# Substitutions in a minibinder against a FIMAH domain

The target is a FIMAH domain-containing protein from Bacillaceae; the sequence used may be just one domain of it. The site spans two helical stretches and nearby loops, mixing nonpolar, polar and acidic side chains. All structures and binding outcomes here are model predictions, and none has been measured.

Target sequence: MLNLFEGKEVFRDPTFINASYIKTLVEQFEEDGEIVNHGVARSLQAHLDTVVRFEKLEAAKRIVKHLQRFNKLLDKHKKDGLISEDAYNTLKTCTDSLIKKWQKDCNKDLGYQVDVE

Starting binder, 70 residues in two helices: QSIRERIIRALARLEIQIESLKRQIRVLKAKRRRGGASRAIERQLTVLKEQLRAAQRRQRRAFLQLLQMQ

Predicted complex (target, then binder):
Amino acid sequence: MLNLFEGKEVFRDPTFINASYIKTLVEQFEEDGEIVNHGVARSLQAHLDTVVRFEKLEAAKRIVKHLQRFNKLLDKHKKDGLISEDAYNTLKTCTDSLIKKWQKDCNKDLGYQVDVE
Amino acid sequence: QSIRERIIRALARLEIQIESLKRQIRVLKAKRRRGGASRAIERQLTVLKEQLRAAQRRQRRAFLQLLQMQ
């Protein structure tokens, strides 16, 4: 399980990356002051909690769609000066890697319909 | 050894350091709860937290380097 015990599996094989790992990065960046607003950090973590739920369901299309929304939120916060360049680049790189992982797992059958905004 | 293997070893060393720092911080926080805060405990907590943040920054940078080599 990725990030199971000390997060070591993701260091050997980045394809084990998941939303829980990205959540830990958000926590670290807030603690470092690189995400300057607690509300921003909580909003980002709430989105990642939703992705964690979709990961448990293996709902690949919902995972990808929600992570694309998460990227747009990152873009907005970077533009507004609420997250640092380093936090933005790190989170975006990890998120894009997670998107790529789940896009490889998509098949032609549609996943669950998503009503969330 | 390859650059990739060097990064993986660095990530492993950093993880050990991070876990040690987290344990030390937990111990001091528990001591503070039982015996009350002191200037010495607060100073040591500040130093350990800064060391933890620095190690975590190094780990994030190294992981990104590894991720981008895929």
């Amino acid at each position: 399980m990725l990030n199971l015990f000390e997060g070591k599996e993701v260091f050997r094989d980045p394809t084990f990356i998941n939303a829980s790992y990205i959540k830990t990065l958000v926590e670290q960046f807030e603690e470092d002051g690189e995400i300057v607003n607690h509300g921003v950090a909580r909003s980002l973590q709430a989105h990642l909690d939703t992705v964690v739920r979709f990961e448990k369901l293996e709902a690949a299309k919902r995972i990808v769609k929600h992570l694309q929304r998460f990227n747009k939120l990152l873009d907005k916060h970077k533009k507004d000066g609420l997250i640092s360049e380093d936090a933005y680049n790190t989170l975006k790189t990890c998120t894009d890697s997670l998107i790529k992982k789940w896009q490889k797992d998509c098949n032609k059958d549609l996943g669950y319909q998503v009503d969330v905004e | 050894q390859s650059i990739r293997e060097r990064i993986i070893r660095a990530l492993a060393r950093l993880e050990i350091q991070i876990e040690s720092l987290k344990r030390q911080i937990r111990v001091l926080k528990a001591k503070r709860r039982r015996g009350g805060a002191s200037r010495a405990i607060e100073r040591q907590l500040t130093v350990l937290k800064e060391q933890l943040r620095a190690a975590q920054r190094r780990q994030r940078r190294a992981f990104l380097q590894l991720l981008q080599m895929q």

Initially, the binder's second helix makes most of the contacts: its Arg60 meets target Asp32 and Glu34, while its Phe63, Leu64 and Leu67 supply nonpolar packing. Each mutant is built from and compared with the incumbent, the best design so far. Substituted residues are always the binder's.

## 1. Glu19 to Asp, Leu67 to Phe

This mutant ranks far worse, with no reliable docking. Glu19 has no stable partner, whereas Leu67 rests against target Pro14, Thr93, Cys94 and Ser97. A rigid ring may fit poorly there, though the substitutions cannot be separated.

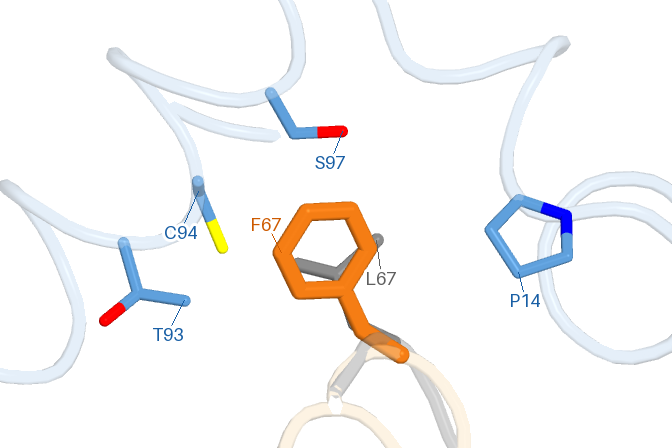
Leu67 to Phe, overlaid on the incumbent's pose near target Pro14, Thr93, Cys94 and Ser97, with the old side chain gray, the new orange and target residues blue. Throughout, dashed lines are the polar contacts of just the one model drawn; some don't hold up in repeat predictions, and the text doesn't count them.

## 2. Leu11 to Val, Leu64 to Trp

The modelled interface deteriorates sharply, leaving the binder's placement uncertain. In the incumbent, Leu11 touches target Phe11, and Leu64 lies against target Thr90 and Thr93. Valine shortens the reach of the first, while tryptophan may crowd the threonines.

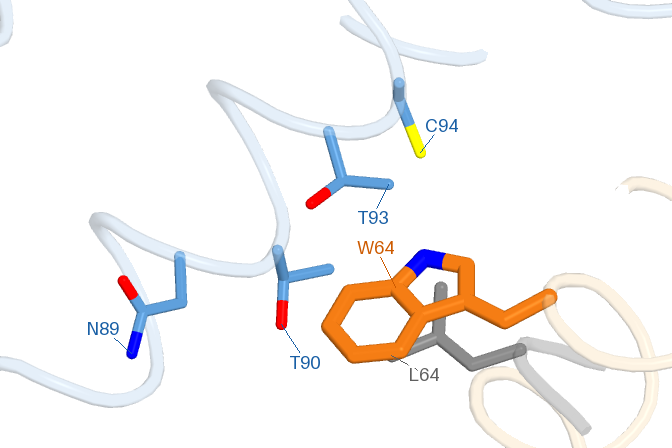
Leu64 to Trp beside target Asn89, Thr90, Thr93 and Cys94.

## 3. Leu11 to Met, Phe63 to Pro

The pair ranks much worse and yields no dependable complex. Methionine keeps position 11 nonpolar, so suspicion falls on proline. It removes a ring that contacts target Val10, Phe11, Pro14, Ile17 and Tyr21, and it lacks the backbone NH a helix needs.

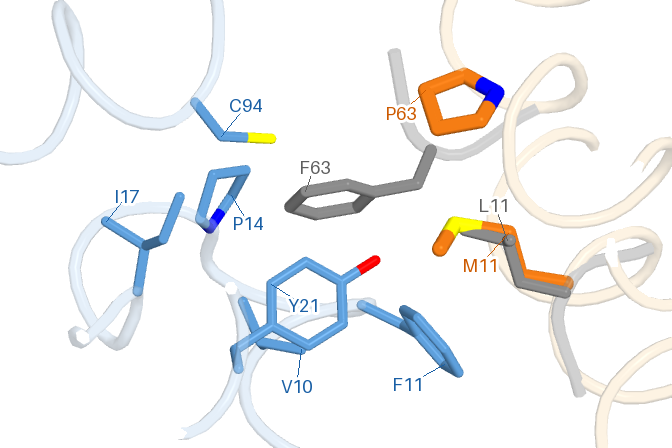
Phe63 to Pro and Leu11 to Met, overlaid on the incumbent's pose near target Phe11, Pro14, Ile17 and Tyr21.

## 4. Leu11 to Lys, Arg57 to Leu

Again the ranking is far worse, with no clear binding geometry. Lysine puts a charge where leucine meets target Phe11, and Leu57 cannot replace arginine's salt bridge to target Asp32. Either could be costly.

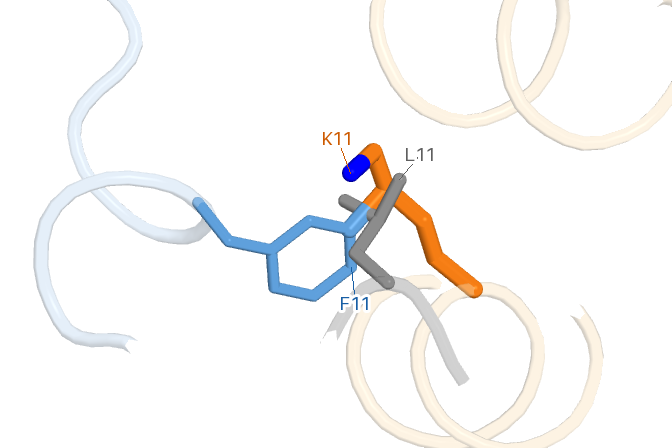
Leu11 to Lys beside target Phe11.

## 5. Leu11 to Tyr, Leu64 to His

The modelled interface deteriorates severely, and no trustworthy arrangement emerges. Polar rings replace the leucines facing target Phe11 and target Thr90 and Thr93, perhaps spoiling the fit at either spot.

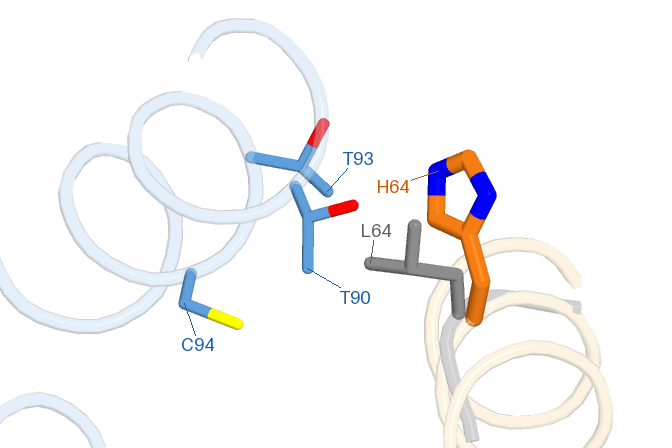
Leu64 to His near target Thr90, Thr93 and Cys94.

## 6. Arg4 to Ser, Leu67 to Phe

This mutant ranks far worse and does not dock convincingly. Arg4 only grazes target Arg12 and Pro14. Phe67 has now fared badly alongside two different peripheral substitutions, making it the likelier cause.

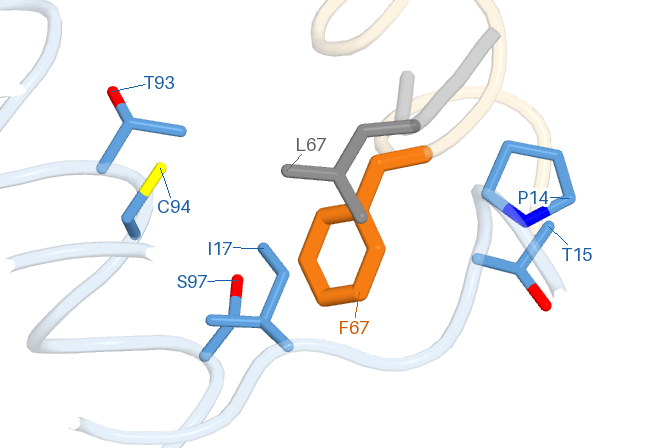
Leu67 to Phe among target Pro14, Ile17, Thr93, Cys94 and Ser97.

## 7. Arg60 to Pro, Gln68 to Phe

A large deterioration follows, with the modelled placement unresolved. Gln68 merely brushes target Thr93. Arg60, however, lies across target Leu25 and Phe29, hydrogen-bonds to Gln28 and forms salt bridges with Asp32 and Glu34. Proline cannot reproduce that network and probably distorts the helix.

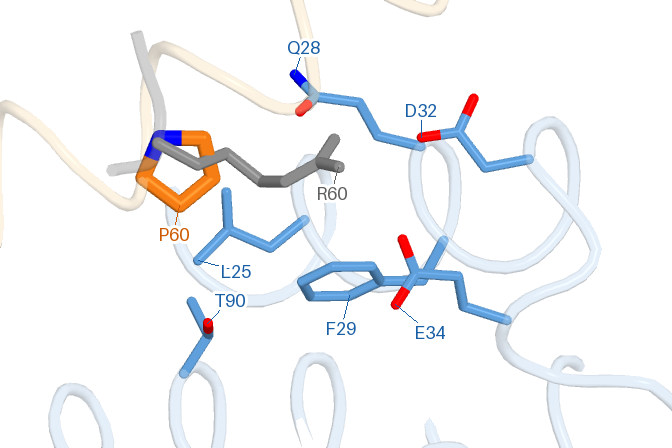
Arg60 to Pro, overlaid on the incumbent's pose near target Leu25, Gln28, Phe29, Asp32 and Glu34.

## 8. Glu15 to Arg, Gln56 to Phe

The result ranks far worse, so the starting design remains the incumbent. Arg15 gives up glutamate's faint contact with target Lys8 and Phe11, while Phe56 sits against target Gln28 as glutamine does. These small differences hardly explain the drop, although arginine might be repelled by target Lys8 and Arg12.

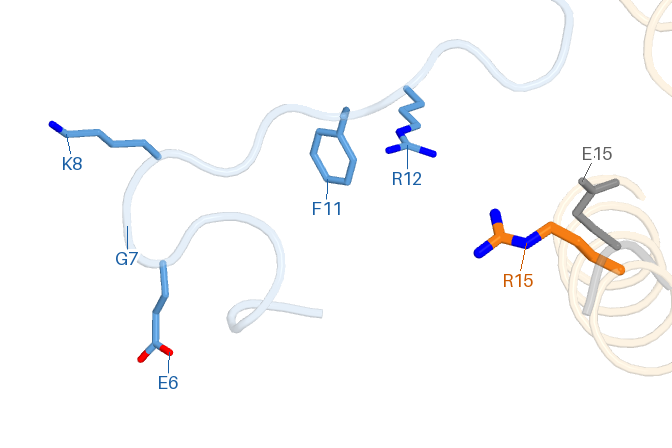
Leu-free Glu15 to Arg substitution near target Lys8, Phe11 and Arg12.

## 9. Leu66 to Tyr, Gln68 to Lys

The modelled interface improves, and both substitutions carry forward. Tyr66 rests on target Thr15, where leucine met Pro14, and Lys68 drops a marginal contact with target Thr93. The binder also shifts: its Arg9, Leu11 and Glu15 gain contacts with target Phe5, Pro14 and Arg12, respectively. The broad ring may suit this loop, but its contribution is not isolated.

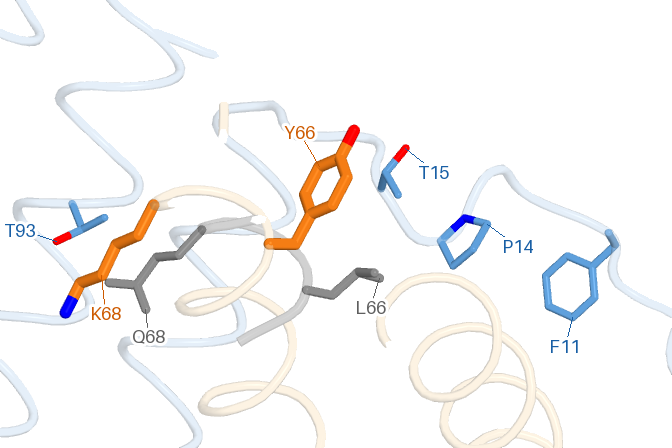
Leu66 to Tyr and Gln68 to Lys, with target Phe11, Pro14, Thr15 and Thr93.

## 10. Arg13 to Val, Gln56 to Ser

This mutant ranks worse than the new incumbent. Arg13 lies against target Phe5 and forms a salt bridge with Glu6; valine keeps neither contact. Ser56 scarcely reaches target Gln28. Both shorter side chains plausibly sacrifice useful contact.

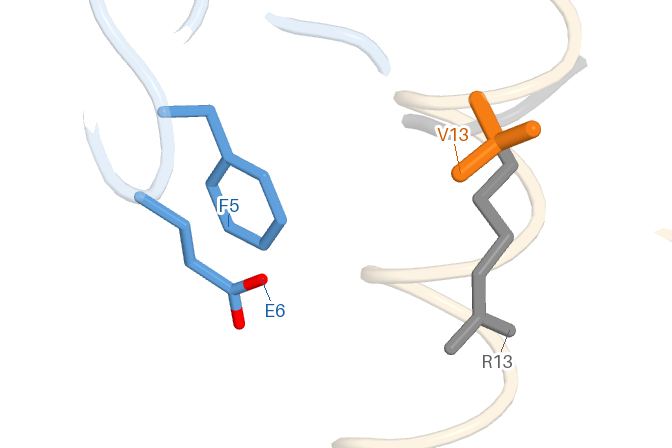
Arg13 to Val near target Phe5 and Glu6.

## 11. Gln1 to Met, Leu64 to Val

The pair ranks better and becomes the incumbent. Neither residue at position 1 engages the target steadily. Val64 keeps target Thr90 but loses Thr93 in this model, so added contact does not explain the gain. A compact side chain may simply sit more easily here, consistent with the Trp64 and His64 mutants.

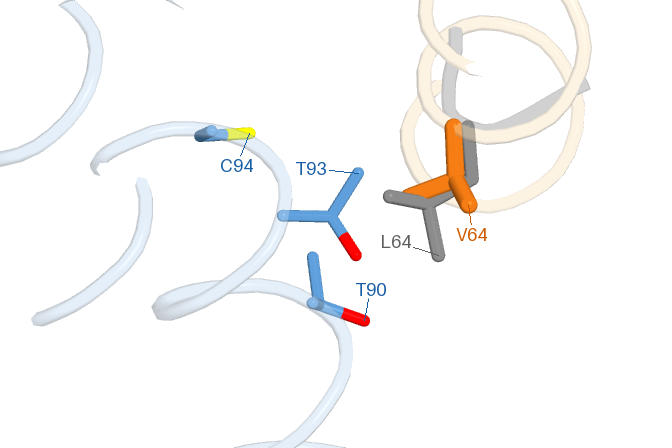
Leu64 to Val beside target Thr90, Thr93 and Cys94.

## 12. Arg60 to Pro, Val64 to Phe

The modelled interface deteriorates greatly, with no credible docking. Proline again removes arginine's network around target Asp32 and Glu34, and phenylalanine adds bulk at target Thr90. Because Pro60 could account for the whole loss, this says little about Phe64.

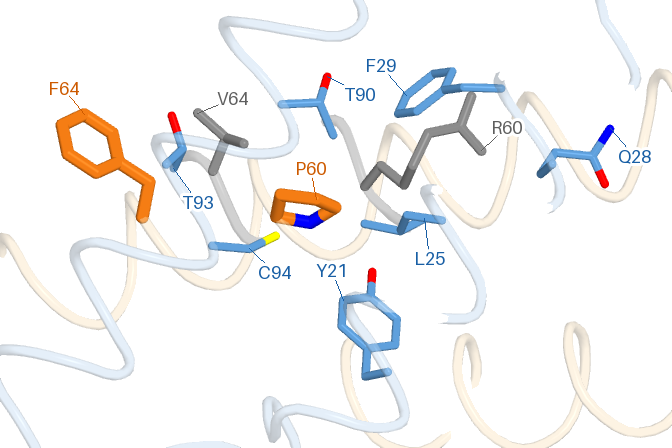
Arg60 to Pro and Val64 to Phe, with target Leu25, Gln28, Phe29 and Thr90.

## 13. Arg53 to Lys, Leu67 to Lys

This combination ranks far worse and has no well-defined bound position. Lys53 preserves the charge of a residue only lightly touching target Asp32. Lys67 is more suspect, bringing a charge to the uncharged patch of target Thr93, Cys94 and Ser97.

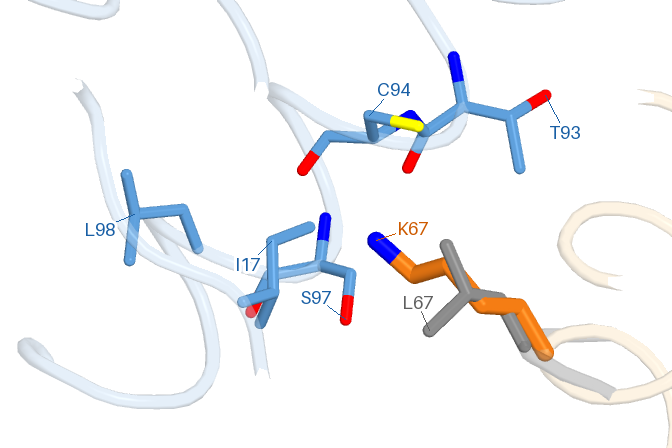
Leu67 to Lys, overlaid on the incumbent's pose near target Thr93, Cys94 and Ser97.

## 14. Arg9 to Leu, Leu67 to Asn

The ranking is much worse, and the docking again uncertain. Arg9 touches target Phe5 and pairs with Glu6, a salt bridge leucine cannot make. Asparagine is near Leu67's size but polar, so it may pack poorly against target Cys94 and its neighbours. Both could contribute.

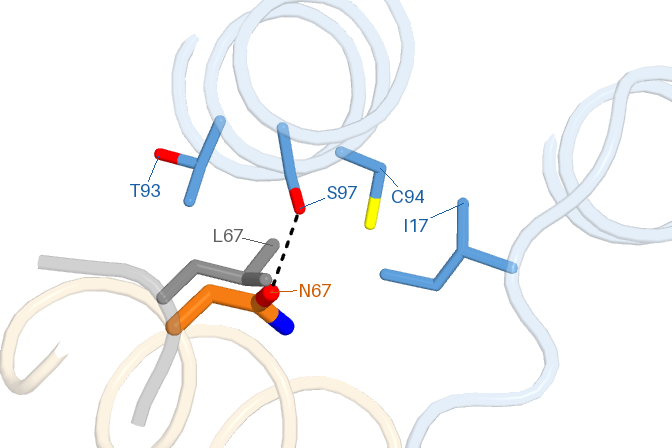
Leu67 to Asn near target Ile17, Thr93, Cys94 and Ser97.

## 15. Glu15 to Leu, Ile16 to Arg

The modelled interface improves, and the incumbent takes both substitutions. Position 15 trades contact with target Val10 and a salt bridge to Arg12 for packing on Pro14. Arg16 loses isoleucine's contacts with target Lys8 and Val10. Binder Ala12 also reaches target Pro14 as Leu11 leaves it, and binder Gln59 now touches and hydrogen-bonds to target Tyr21. Nonpolar cover for the proline ring may help, though neither substitution is tested alone.

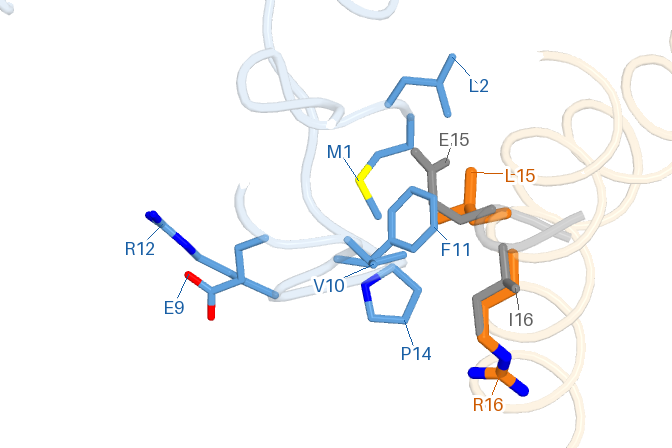
Glu15 to Leu and Ile16 to Arg, with target Val10, Phe11, Arg12 and Pro14.

## 16. Arg26 to Glu, Leu67 to His

This mutant ranks worse. Position 26 has no stable target contact either way. His67 hydrogen-bonds to target Ser97 and the Thr15 backbone but loses packing on Thr93 and Cys94. Binder Leu11 and Leu15 gain target Pro14 and Arg12, respectively, while binder Gln59 loses target Tyr21 and Arg60 its salt bridge to Glu34. The new contacts apparently do not repay these losses.

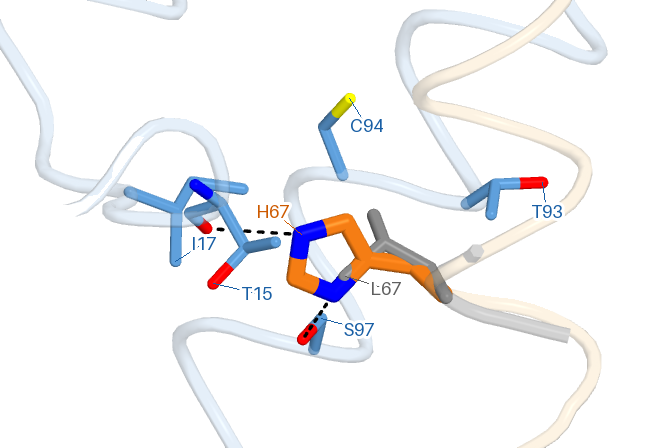
Leu67 to His among target Thr15, Thr93, Cys94 and Ser97.

## The resulting design

The best design is mutant 15, carrying Met1, Leu15, Arg16, Val64, Tyr66 and Lys68. It ranks far better than the start, and its interface is predicted with confidence.

Final sequence: MSIRERIIRALARLLRQIESLKRQIRVLKAKRRRGGASRAIERQLTVLKEQLRAAQRRQRRAFVQYLKMQ

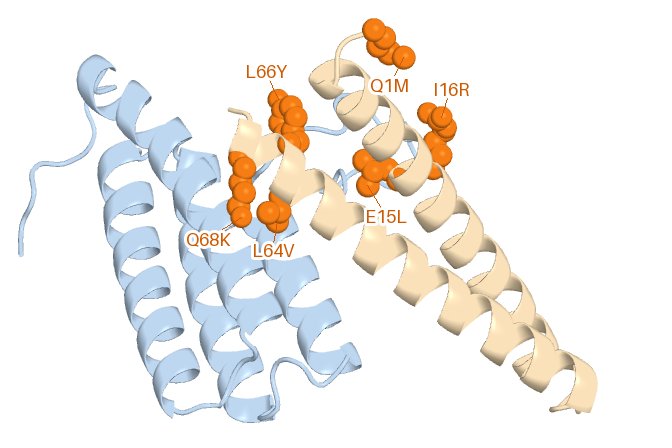
The final complex, with the target pale blue, the binder pale orange and side chains that differ from the start as orange spheres.

## What the predictions favor

Since all substitutions came in pairs, these preferences are inferences. The second helix carries most of the interface. The predictions favor arginines at binder positions 60 and 53 to meet the target's acidic edge around Asp32, and glutamines at 56 and 59 for target Gln28 and Tyr21. They favor an aromatic ring at 63 against target Thr15, Ile17, Tyr21 and Cys94, compact valine at 64 on target Thr90 and Thr93, and leucine at 67 on target Thr93, Cys94 and Ser97.

On the target's loop, they favor nonpolar cover for Pro14 from binder Ala12 and Leu15, and for Thr15 from binder Ile8 and the ring of Tyr66. They argue against proline within the second helix, rings at 64, and aromatic, polar or charged replacements for Leu67.